Antibody edits against a HIT domain-containing protein

The target is a HIT domain-containing protein from the Terrabacteria group, and the sequence shown may be just one domain of it. The site combines two helical stretches, the loops that follow them and the amino terminus. The binder is an antibody Fv, a pair of heavy-chain and light-chain variable domains, each with three binding loops (CDRs) on a framework.

Target sequence: MFSSQPFDMDAYEKRSKGPCFICEMLAGNPDYHHHLIYEDQTTVAFLNTYPTVYGYVLVAPREHREQATGDFTLEDYLVLQRLIYQISEALRQVLPTERVYILTLGSQQANRHVHWHIVPLPPGVPYEQQQTAVLDISRGMLSIADEEMAVLAQTIRQAMDPHAAPHSGGMLG

Starting design: VH: QVQLVQSGAEVKKPGASVKVSCKAFGYTFTSYYIHWVRQAPGQGLEWVGWIKPENGRTNYAQKFQGRVTMTRDTSISTAYMELSRLRSDDTAVYYCARSRLLNMENDIWGQGTMVTVSS VL: DIQMTQSPSSVSASVGDRVTIACRASESVAIFLNWYQQRPGKAPQLLIYAASTLQSGVPSRFSGSGSGTDFTLTINSLQPEDFATYYCQQYGITSSTFGGGTKLEIK

Here is the predicted structure of the unmutated complex.
């Protein structure tokens, strides 16, 4: 499908010591540009710029929070989980998917802002490249053109909205 | 077994309408989209539109907007396509096909219904 | 609408040959492209979806590649039963377009 390219781990590690990548993205810093799938007042979903799997999505609260449960009320947590479910189902409907991985990690580095990884593992991936291997960018990442990323993000967005398809009767009349 | 079975061939005069049926067997009808695709004699494939049987939502190719109506009856697992104000260039085999994915991978096709519009 | 251009329009080949069919979109369609085989007098059959994913039951001699605007269907060892017309199809959520077709003739 897409070729994998070697990843410069030294450059990545240097960037990991910089500012919060999600806060920079939300502030409009062009060095942190991502293709958004969904956003509202409290949550955001966007395509990973270092994808090891096609359609790799990240979901985060807009507010800078660091603890997966500890910085949420139950209600805020469940709102976020509903978005994660909706993203996962949209991915399953537009991409060949054997299994969706859903996880959150983070550290004290630039990735400290809590976010969930939503990874649509395609059929036929060898076992040793499954599971936690999809998180290892040192194995390489996909090279995807920016315009194709934009089309992918829009497709996922439209699949999430049960009303995303245009109404047939309204186009001419 | 999973299959789509379409109604029989139709011969129509210009200006008339035709309604083709597509009955689903062997799967949950409301879990899949139904697409309609036509093929004029000796020509390629042309997408007409889709219907989502769960809720009846439709999307039609611009060329057919205003002349095509797609409906379904979930109680008998049947989709319908009605094409009105027929003209001779509507002569074609009309296929129904299902897809699970919104990106229209049509894995099961009906046998086709020949619609002939004679002058 | 996105236009799909298939080439060649026809090809003659011998059993055992490798055949390549191209499909070009007028604008990026990401991976949202399917390939179909149609035998004379029959409904189309899905071969490949999402550019490169082989449909269940389709022989492994068929493969698809590409993304964006340029796509290829390859048959690695042509068999007599592969005599057919081949179509690509793109679609987004709101529209779909087929290519003009490629007729494969077996010598």
């Amino acid at each position: 499908m897409f070729s994998s390219q070697p990843f410069d781990m030294d450059a990545y590690e240097k960037r990991s010591k910089g500012p919060c990548f999600i806060c920079e993205m939300l502030a409009g810093n062009p060095d942190y540009h991502h293709h958004l799938i969904y956003e509202d007042q409290t949550t955001v979903a966007f395509l990973n710029t270092y994808p090891t799997v096609y359609g790799y999505v990240l979901v985060a609260p807009r507010e800078h929070r660091e603890q997966a449960t500890g910085d949420f009320t139950l209600e805020d947590y469940l709102v976020l989980q509903r978005l994660i479910y909706q993203i996962s189902e949209a991915l399953r409907q537009v991409l060949p998917t054997e299994r969706v991985y859903i996880l959150t990690l983070g550290s004290q580095q630039a990735n400290r802002h809590v976010h969930w990884h939503i990874v649509p593992l395609p059929p036929g991936v060898p076992y040793e490249q499954q599971q936690t291997a999809v998180l290892d960018i040192s194995r390489g990442m996909l090279s995807i053109a920016d315009e194709e990323m934009a089309v992918l993000a829009q497709t996922i967005r439209q699949a999430m909205d049960p009303h995303a398809a245009p109404h047939s009767g309204g186009m001419l009349g | 077994q999973v299959q789509l079975v379409q109604s029989g061939a139709e011969v129509k005069k210009p200006g008339a309408s035709v309604k083709v049926s597509c009955k689903a067997f062997g799967y949950t009808f409301t879990s899949y989209y139904i697409h309609w695709v036509r093929q004029a004699p000796g020509q390629g494939l042309e997408w007409v539109g889709w219907i989502k049987p769960e809720n009846g939502r439709t999307n039609y190719a611009q060329k057919f907007q205003g002349r095509v109506t797609m409906t379904r009856d979930t109680s008998i697992s049947t989709a319908y396509m009605e094409l009105s104000r027929l003209r001779s260039d509507d002569t074609a085999v009309y296929y129904c096909a299902r897809s699970r994915l919104l990106n229209m991978e049509n894995d099961i096709w009906g046998q086709g219904t020949m619609v002939t519009v004679s002058s | 609408d996105i236009q799909m251009t298939q080439s060649p329009s026809s090809v003659s080949a011998s059993v055992g040959d490798r055949v390549t069919i191209a499909c070009r979109a007028s604008e990026s369609v990401a991976i949202f492209l399917n390939w179909y085989q149609q035998r004379p007098g029959k409904a189309p059959q899905l071969l490949i979806y999402a550019a490169s994913t082989l449909q269940s039951g389709v022989p492994s001699r068929f493969s698809g590649s590409g993304s964006g605007t340029d796509f290829t269907l390859t048959i690695n060892s042509l068999q007599p039963e592969d005599f057919a017309t081949y179509y690509c199809q793109q679609y987004g959520i709101t529209s779909s377009t087929f290519g003009g077709g490629t007729k494969l003739e077996i010598k």

Residues are numbered sequentially along each chain, not by an antibody convention. Every structure and binding effect described here is computed, not measured. Each mutant is made from, and compared with, the best design so far, called the reference.

Mutant 1. The edit is light-chain alanine 30 to threonine, in CDR-L1, where the alanine's methyl group rests against target Val151. If this mutant is tested, it is predicted to come out far behind the reference. No reliable binding arrangement emerges, so its new contacts are unknown. Threonine adds a hydroxyl and a branch next to the backbone, and either could suit this nonpolar contact poorly. The edit is dropped.

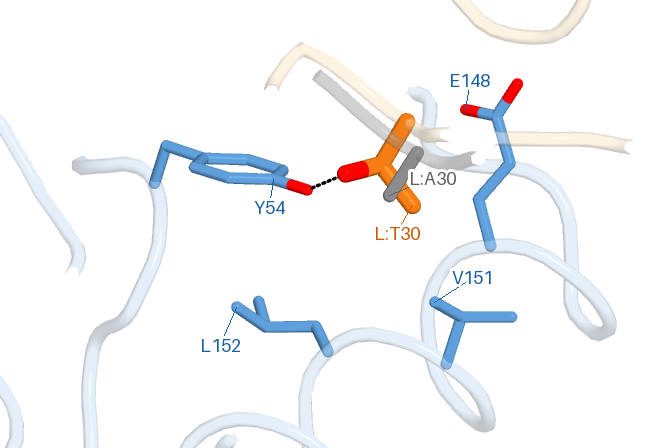
Light-chain alanine 30 to threonine near target Tyr54, Glu148, Val151 and Leu152, with the old side chain gray, the new one orange and target residues blue. The close-ups each come from a single predicted structure, whose polar contacts are dashed; the text goes by what most predictions agree on, which may be fewer bonds.

Mutant 2. This combines heavy-chain leucine 101 to isoleucine, light-chain alanine 30 to methionine and light-chain phenylalanine 32 to arginine. The leucine, in CDR-H3, touches target Gln93; the alanine touches target Val151; and the CDR-L1 phenylalanine lies against target Val94, Val151 and Thr155. Bearing these substitutions, the binder is predicted to bind far less strongly, and the reference stands. The mutant cannot be placed on the target with confidence. Burying arginine's charge in a largely hydrophobic patch is a plausible cost, though the edits are not separated.

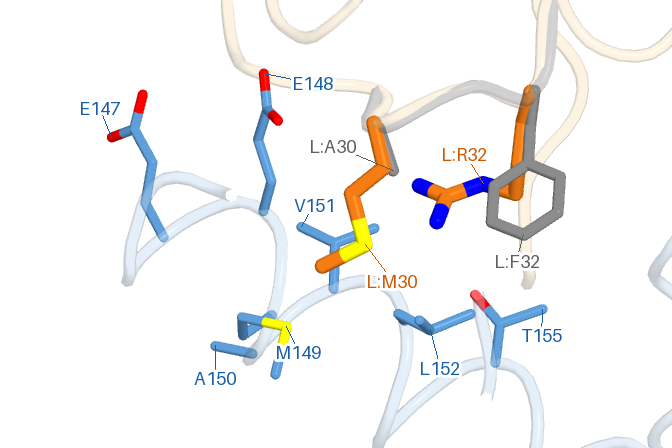
Light-chain phenylalanine 32 to arginine and alanine 30 to methionine, overlaid on the reference pose near target Glu148, Val151, Leu152 and Thr155.

Mutant 3. Light-chain isoleucine 31 to tyrosine replaces a CDR-L1 side chain nestled among target Met1, Phe2 and Tyr54. The prediction: a far worse binder, so the isoleucine stays. The modelled complex is too uncertain to show what tyrosine touches. Its long, rigid ring and polar tip may not fit a hydrophobic cluster that accommodates compact isoleucine.

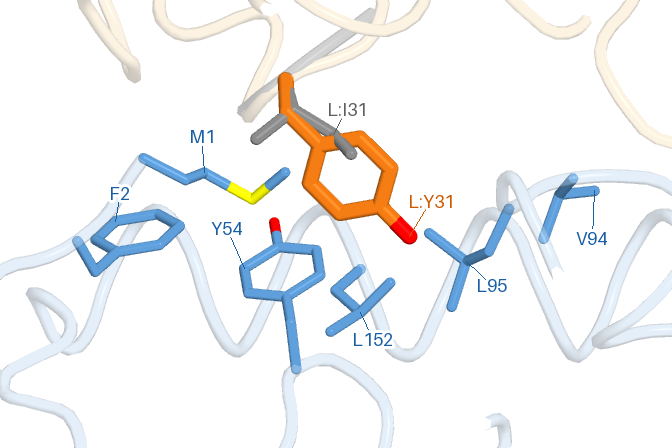
Light-chain isoleucine 31 to tyrosine, overlaid on the reference pose near target Met1, Phe2 and Tyr54.

Mutant 4. The edits are heavy-chain arginine 57 to lysine, heavy-chain arginine 100 to threonine and light-chain isoleucine 93 to tyrosine. The first arginine, in CDR-H2, touches target His163; the second, in CDR-H3, lies near the similarly charged target Arg92; and the CDR-L3 isoleucine meets target Gln158. Together the edits are expected to render the binder far less sticky, and none is kept. There are no dependable new contacts to explain this. Removing a repulsion between positive charges sounds helpful, but any such benefit appears to be outweighed.

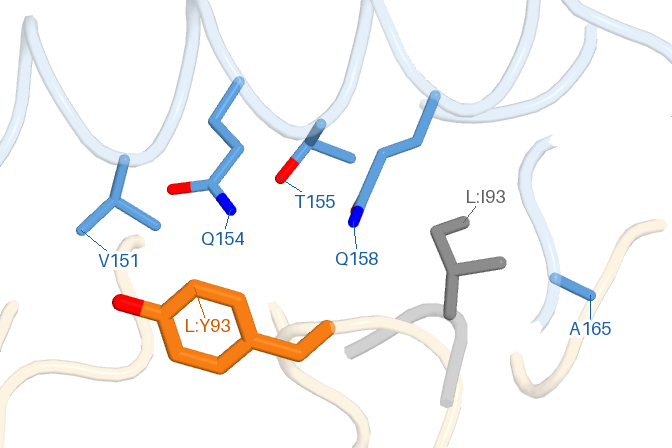
Light-chain isoleucine 93 to tyrosine, overlaid on the reference pose near target Gln154, Thr155 and Gln158.

Mutant 5. Heavy-chain arginine 57 to methionine accompanies light-chain isoleucine 31 to leucine and light-chain alanine 50 to tyrosine. The arginine touches target His163, the isoleucine meets target Met1, Phe2 and Tyr54, and the CDR-L2 alanine sits against target Pro96. This form is predicted to grip far less tightly and is set aside. Its position on the target is unresolved. A ring in place of a methyl group could crowd the proline, but the reshaped aliphatic side chain or the lost charge could also matter.

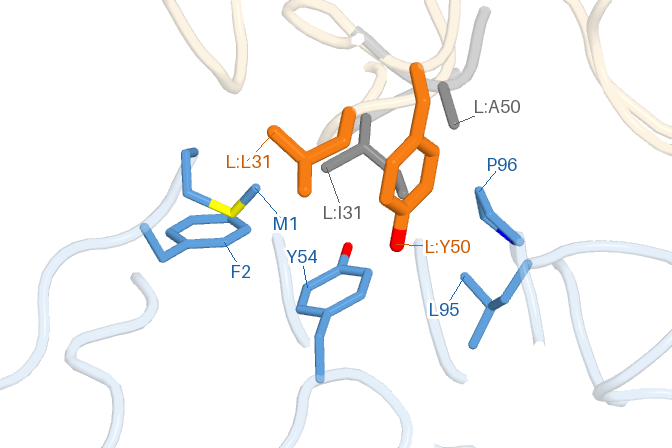
Light-chain isoleucine 31 to leucine and alanine 50 to tyrosine near target Met1, Phe2, Tyr54 and Pro96.

Mutant 6. This brings together heavy-chain threonine 58 to asparagine, light-chain isoleucine 31 to tyrosine and light-chain isoleucine 93 to valine. The CDR-H2 threonine has no consistent partner, while light-chain Ile31 sits in the cluster around target Phe2 and light-chain Ile93 touches target Gln158. If tested, the mutant is expected to fall far behind the reference, which stays. No clear docking arrangement appears. The tyrosine does comparable predicted damage alone in mutant 3, so little can be learned about its companions.

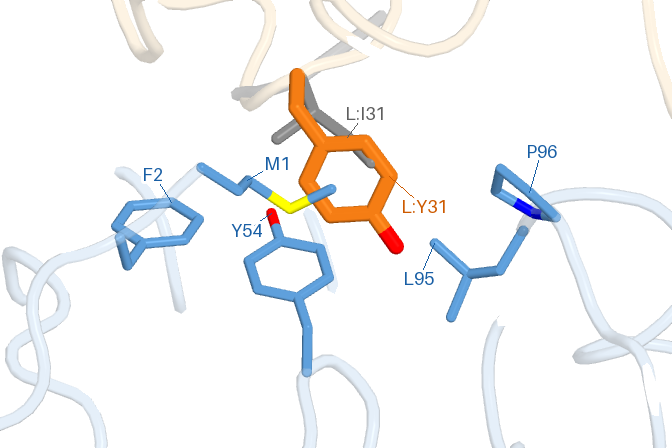
Light-chain isoleucine 31 to tyrosine, overlaid on the reference pose near target Met1, Phe2, Tyr54, Leu95 and Pro96.

Mutant 7. Heavy-chain arginine 57 to lysine and threonine 58 to asparagine join light-chain phenylalanine 32 to tyrosine. The arginine touches target His163, the threonine makes no lasting contact, and the phenylalanine covers target Val94, Val151 and Thr155. With these substitutions, the binder is computed to bind far less strongly, and all are discarded. The new contacts cannot be read reliably. Tyrosine's hydroxyl might be buried without a hydrogen-bond partner, although both heavy-chain edits also occur in earlier setbacks.

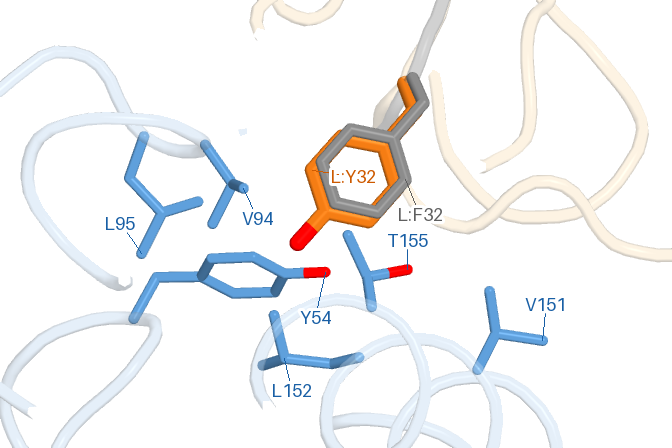
Light-chain phenylalanine 32 to tyrosine, overlaid on the reference pose near target Val94, Leu95, Val151, Leu152 and Thr155.

Mutant 8. Light-chain alanine 30 to valine enlarges the side chain facing target Val151. The computed result: a far worse binder, so alanine remains. Although no trustworthy pose emerges, the comparison with mutant 1 is useful. Valine has roughly threonine's shape without its hydroxyl, which suggests that bulk or branching, more than polarity, is the problem.

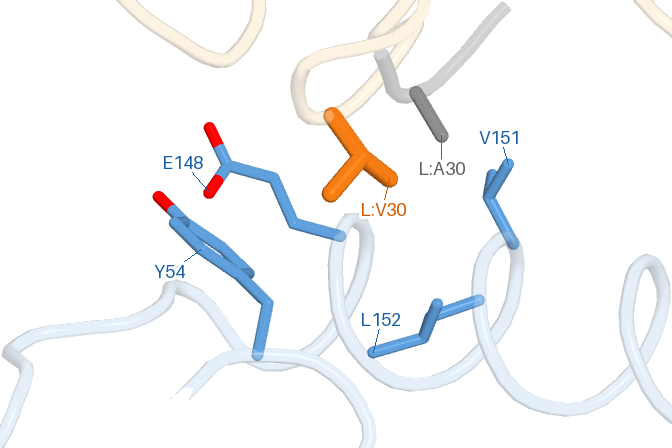
Light-chain alanine 30 to valine near target Tyr54, Glu148, Val151 and Leu152.

Mutant 9. The edits are light-chain phenylalanine 32 to isoleucine and light-chain tyrosine 49 to asparagine. The phenylalanine contacts target Val94, Val151 and Thr155, and the tyrosine, a framework residue, leans on target Pro96. The pair is predicted to leave the binder far less sticky and is not retained. The complex has no well-defined arrangement. Both edits remove an aromatic ring, so lost packing surface is a reasonable explanation at either position.

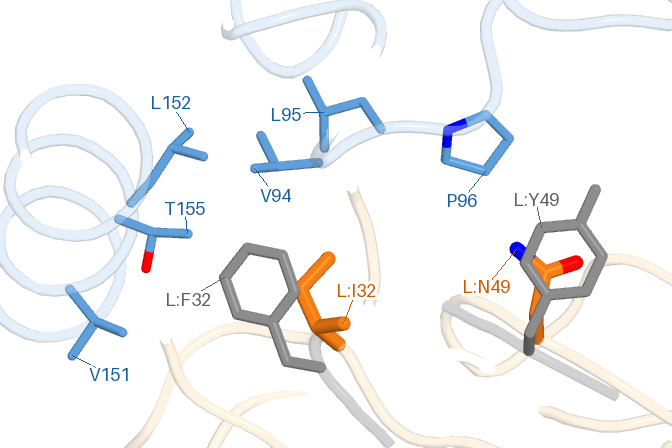
Light-chain phenylalanine 32 to isoleucine and tyrosine 49 to asparagine, overlaid on the reference pose near target Val94, Pro96, Val151 and Thr155.

Mutant 10. Heavy-chain aspartate 107 to leucine is paired with light-chain threonine 53 to isoleucine. The CDR-H3 aspartate has no regular target contact, and the CDR-L2 threonine touches target Pro96. This form is predicted to grip far more tightly and becomes the reference. The isoleucine still touches the proline, and the leucine finds no steady partner, but the antibody shifts. Heavy-chain Lys52 gains a salt bridge to target Asp161, and heavy-chain Arg100 settles against target Arg92 and Gln93. Meanwhile heavy-chain Leu102 leaves target Ala159, and light-chain Phe32 leaves target Val151. Isoleucine may suit proline's nonpolar ring better, and removing the aspartate may reshape CDR-H3; neither edit can be credited alone.

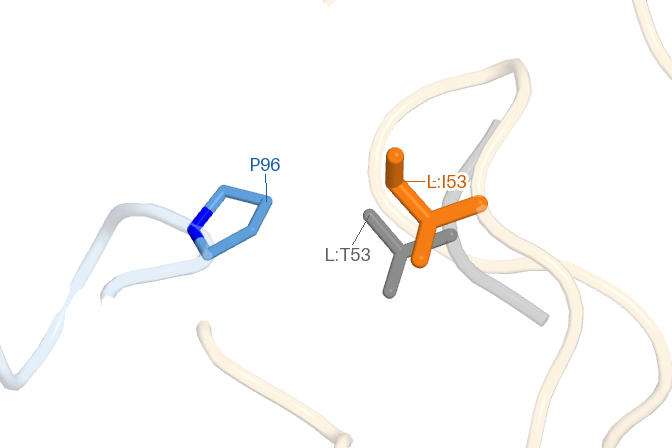
Light-chain threonine 53 to isoleucine beside target Pro96.

Mutant 11. Light-chain tyrosine 91 to asparagine changes a CDR-L3 residue with no persistent target contact. The prediction: a better binder, which becomes the reference. Asparagine makes no such contact either, so the contacts do not explain the gain. A smaller side chain might let neighbouring loops settle differently.

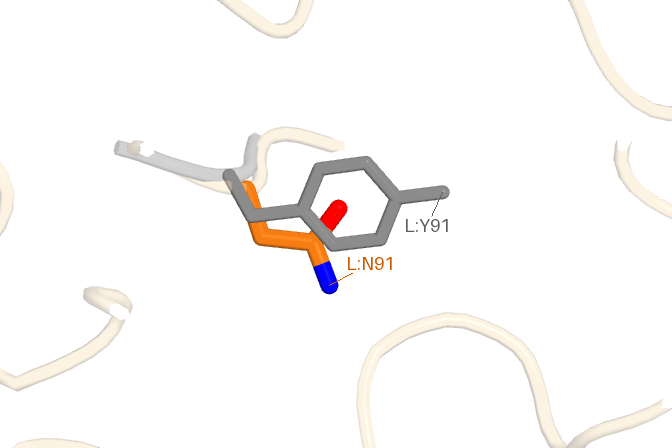
Light-chain tyrosine 91 to asparagine, with no target residue close enough to be drawn.

Mutant 12. Heavy-chain serine 31 to aspartate, in CDR-H1, and methionine 104 to leucine, in CDR-H3, accompany light-chain isoleucine 93 to valine. Only the isoleucine steadily touches the target, now at Thr155, Gln158 and Ala159. If tested, this mutant is predicted to come out ahead of the reference, and all three edits carry forward. Valine keeps target Gln158 and Ala159 but gives up Thr155, while the new heavy-chain residues gain no consistent contacts. The shorter side chain may sit more easily against the helix, or the other edits may act indirectly.

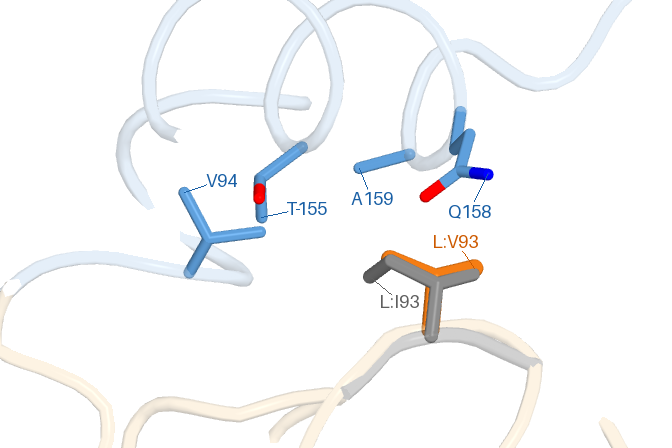
Light-chain isoleucine 93 to valine near target Val94, Thr155, Gln158 and Ala159.

Mutant 13. The edits are heavy-chain glutamate 54 to isoleucine and heavy-chain arginine 100 to aspartate. Each old residue lies near a charge of its own sign: the CDR-H2 glutamate near target Asp161, and the arginine near target Arg92. The arginine also rests on target Gln93. Bearing both substitutions, the binder is predicted to bind far less strongly, and the reference holds. No convincing pose shows whether a new salt bridge forms. Arginine's packing may be worth more than the repulsion costs, though the glutamate edit could equally be responsible.

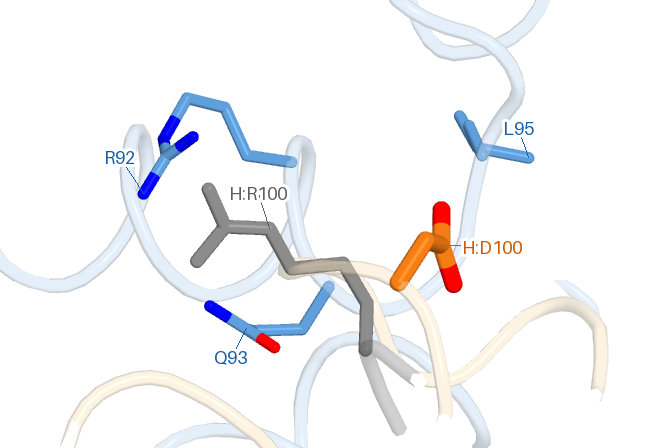
Heavy-chain arginine 100 to aspartate, overlaid on the reference pose near target Arg92, Gln93 and Leu95.

Mutant 14. Heavy-chain arginine 100 to threonine comes with heavy-chain asparagine 103 to tryptophan. The arginine sits by target Arg92 and Gln93. The CDR-H3 asparagine hydrogen-bonds to the backbone of target Arg92 and Leu95, rests against that leucine, and pairs its own backbone with that of target Gln93. These edits are computed to make the binder far less sticky and are dropped. The resulting contacts are uncertain. Bulky tryptophan is unlikely to reproduce the small amide's hydrogen bonds, but losing the arginine may contribute too.

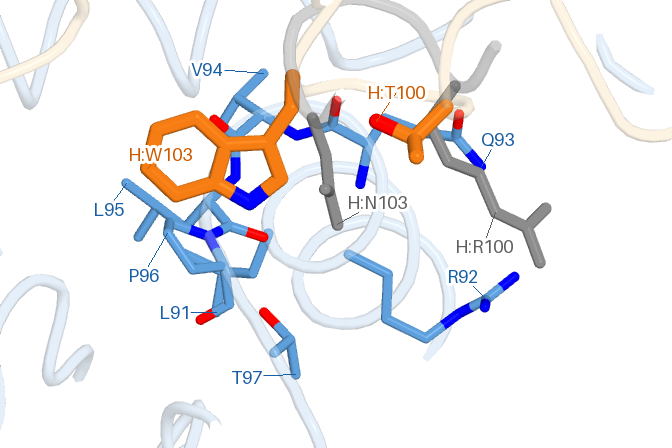
Heavy-chain asparagine 103 to tryptophan and arginine 100 to threonine, overlaid on the reference pose near target Arg92, Gln93, Val94 and Leu95.

Mutant 15. Heavy-chain asparagine 103 to isoleucine changes only the residue bonded to the backbone of target Arg92, Gln93 and Leu95. The isoleucine form is predicted to grip far less tightly, so asparagine stays. Isoleucine touches target Val94 but makes none of those bonds, and the antibody moves. Heavy-chain Arg100 leaves target Arg92 and Gln93, and heavy-chain Leu101 loses its backbone pairing with target Gln93. The amide therefore seems to hold the whole loop in register, which a hydrophobic side chain cannot do by hydrogen bonding.

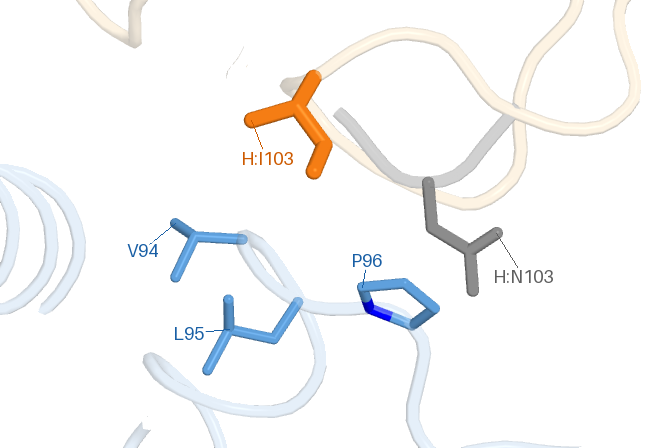
Heavy-chain asparagine 103 to isoleucine, with the reference binder overlaid on the new pose, near target Val94, Leu95 and Pro96.

Mutant 16. Light-chain phenylalanine 32 to methionine replaces a ring that now contacts target Val94, Leu95, Leu152 and Thr155. If tested, the mutant is expected to come out behind the reference, and it is not kept. Methionine retains only target Val94. A thin, flexible chain probably fills this hydrophobic patch less completely than a broad ring.

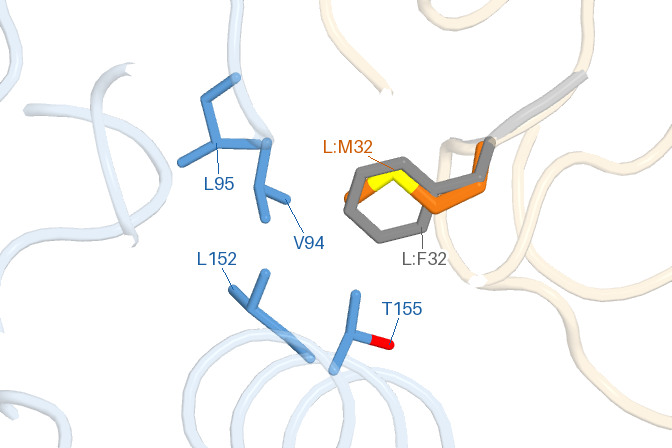
Light-chain phenylalanine 32 to methionine near target Val94, Leu95, Leu152 and Thr155.

Mutant 17. Heavy-chain asparagine 55 to serine shortens a CDR-H2 residue that hydrogen-bonds to target Asp161 and the backbone of target His163. Bearing this substitution, the binder is predicted to bind with about the same strength, and the reference is retained. Serine has no stable target contact, and heavy-chain Arg57 loses both its hydrogen bond to the backbone of target Gln158 and its packing against target Asp161. The contacts alone would suggest a loss; perhaps water replaces these bonds at little cost.

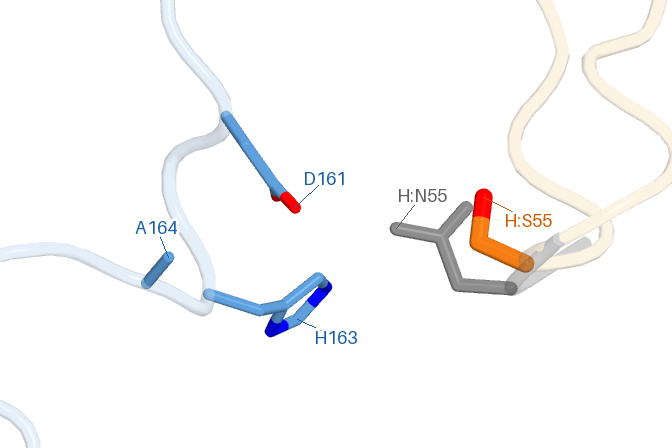
Heavy-chain asparagine 55 to serine near target Asp161, His163 and Ala164.

The best design overall is mutant 12, which has a confidently modelled interface and is predicted to bind far better than the start. It carries heavy-chain serine 31 to aspartate, methionine 104 to leucine and aspartate 107 to leucine, with light-chain threonine 53 to isoleucine, tyrosine 91 to asparagine and isoleucine 93 to valine.

Final design: VH: QVQLVQSGAEVKKPGASVKVSCKAFGYTFTDYYIHWVRQAPGQGLEWVGWIKPENGRTNYAQKFQGRVTMTRDTSISTAYMELSRLRSDDTAVYYCARSRLLNLENLIWGQGTMVTVSS VL: DIQMTQSPSSVSASVGDRVTIACRASESVAIFLNWYQQRPGKAPQLLIYAASILQSGVPSRFSGSGSGTDFTLTINSLQPEDFATYYCQQNGVTSSTFGGGTKLEIK

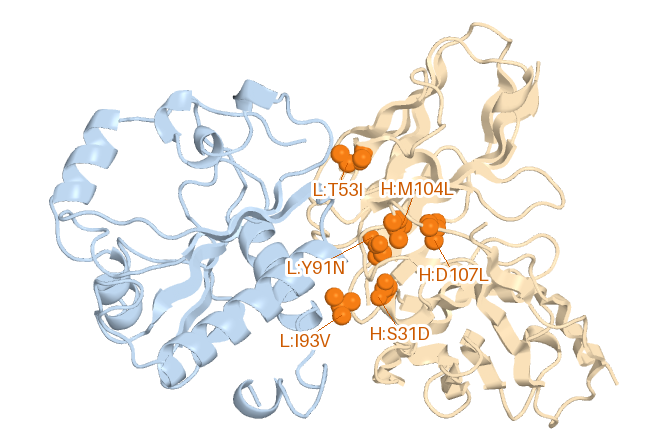
The whole final complex, with the target pale blue, the binder pale orange and side chains that differ from the start as orange spheres.

On the light chain, the predictions favor closely fitted nonpolar side chains: small Ala30 against target Val151, aliphatic Ile31 against target Phe2 and Tyr54, and aromatic Phe32 across target Val94, Leu95, Leu152 and Thr155. Light-chain Tyr49, Ala50 and Ile53 gather around target Pro96, and light-chain Val93 meets target Gln158 and Ala159, though these positions are only varied in combinations. Light-chain Ser67 and Gly68, never edited, hydrogen-bond to target Glu148. Away from direct contact, asparagine is favored over tyrosine at light-chain position 91.

On the heavy chain, the predictions favor the small amide of Asn103 bonded to the target backbone, with Leu101 and Leu102 pairing their backbones with target Gln93. Heavy-chain Lys52 and Arg57 supply positive charges for target Asp161, while the hydrogen bonds of heavy-chain Asn55 appear dispensable. The predictions argue against branched residues at light-chain position 30, tyrosine at light-chain position 31, removing the ring of light-chain Phe32 and making heavy-chain position 103 hydrophobic. Nor do they support replacing heavy-chain Arg100 merely because it lies near another positive charge, since every combination that does so is predicted to bind far worse.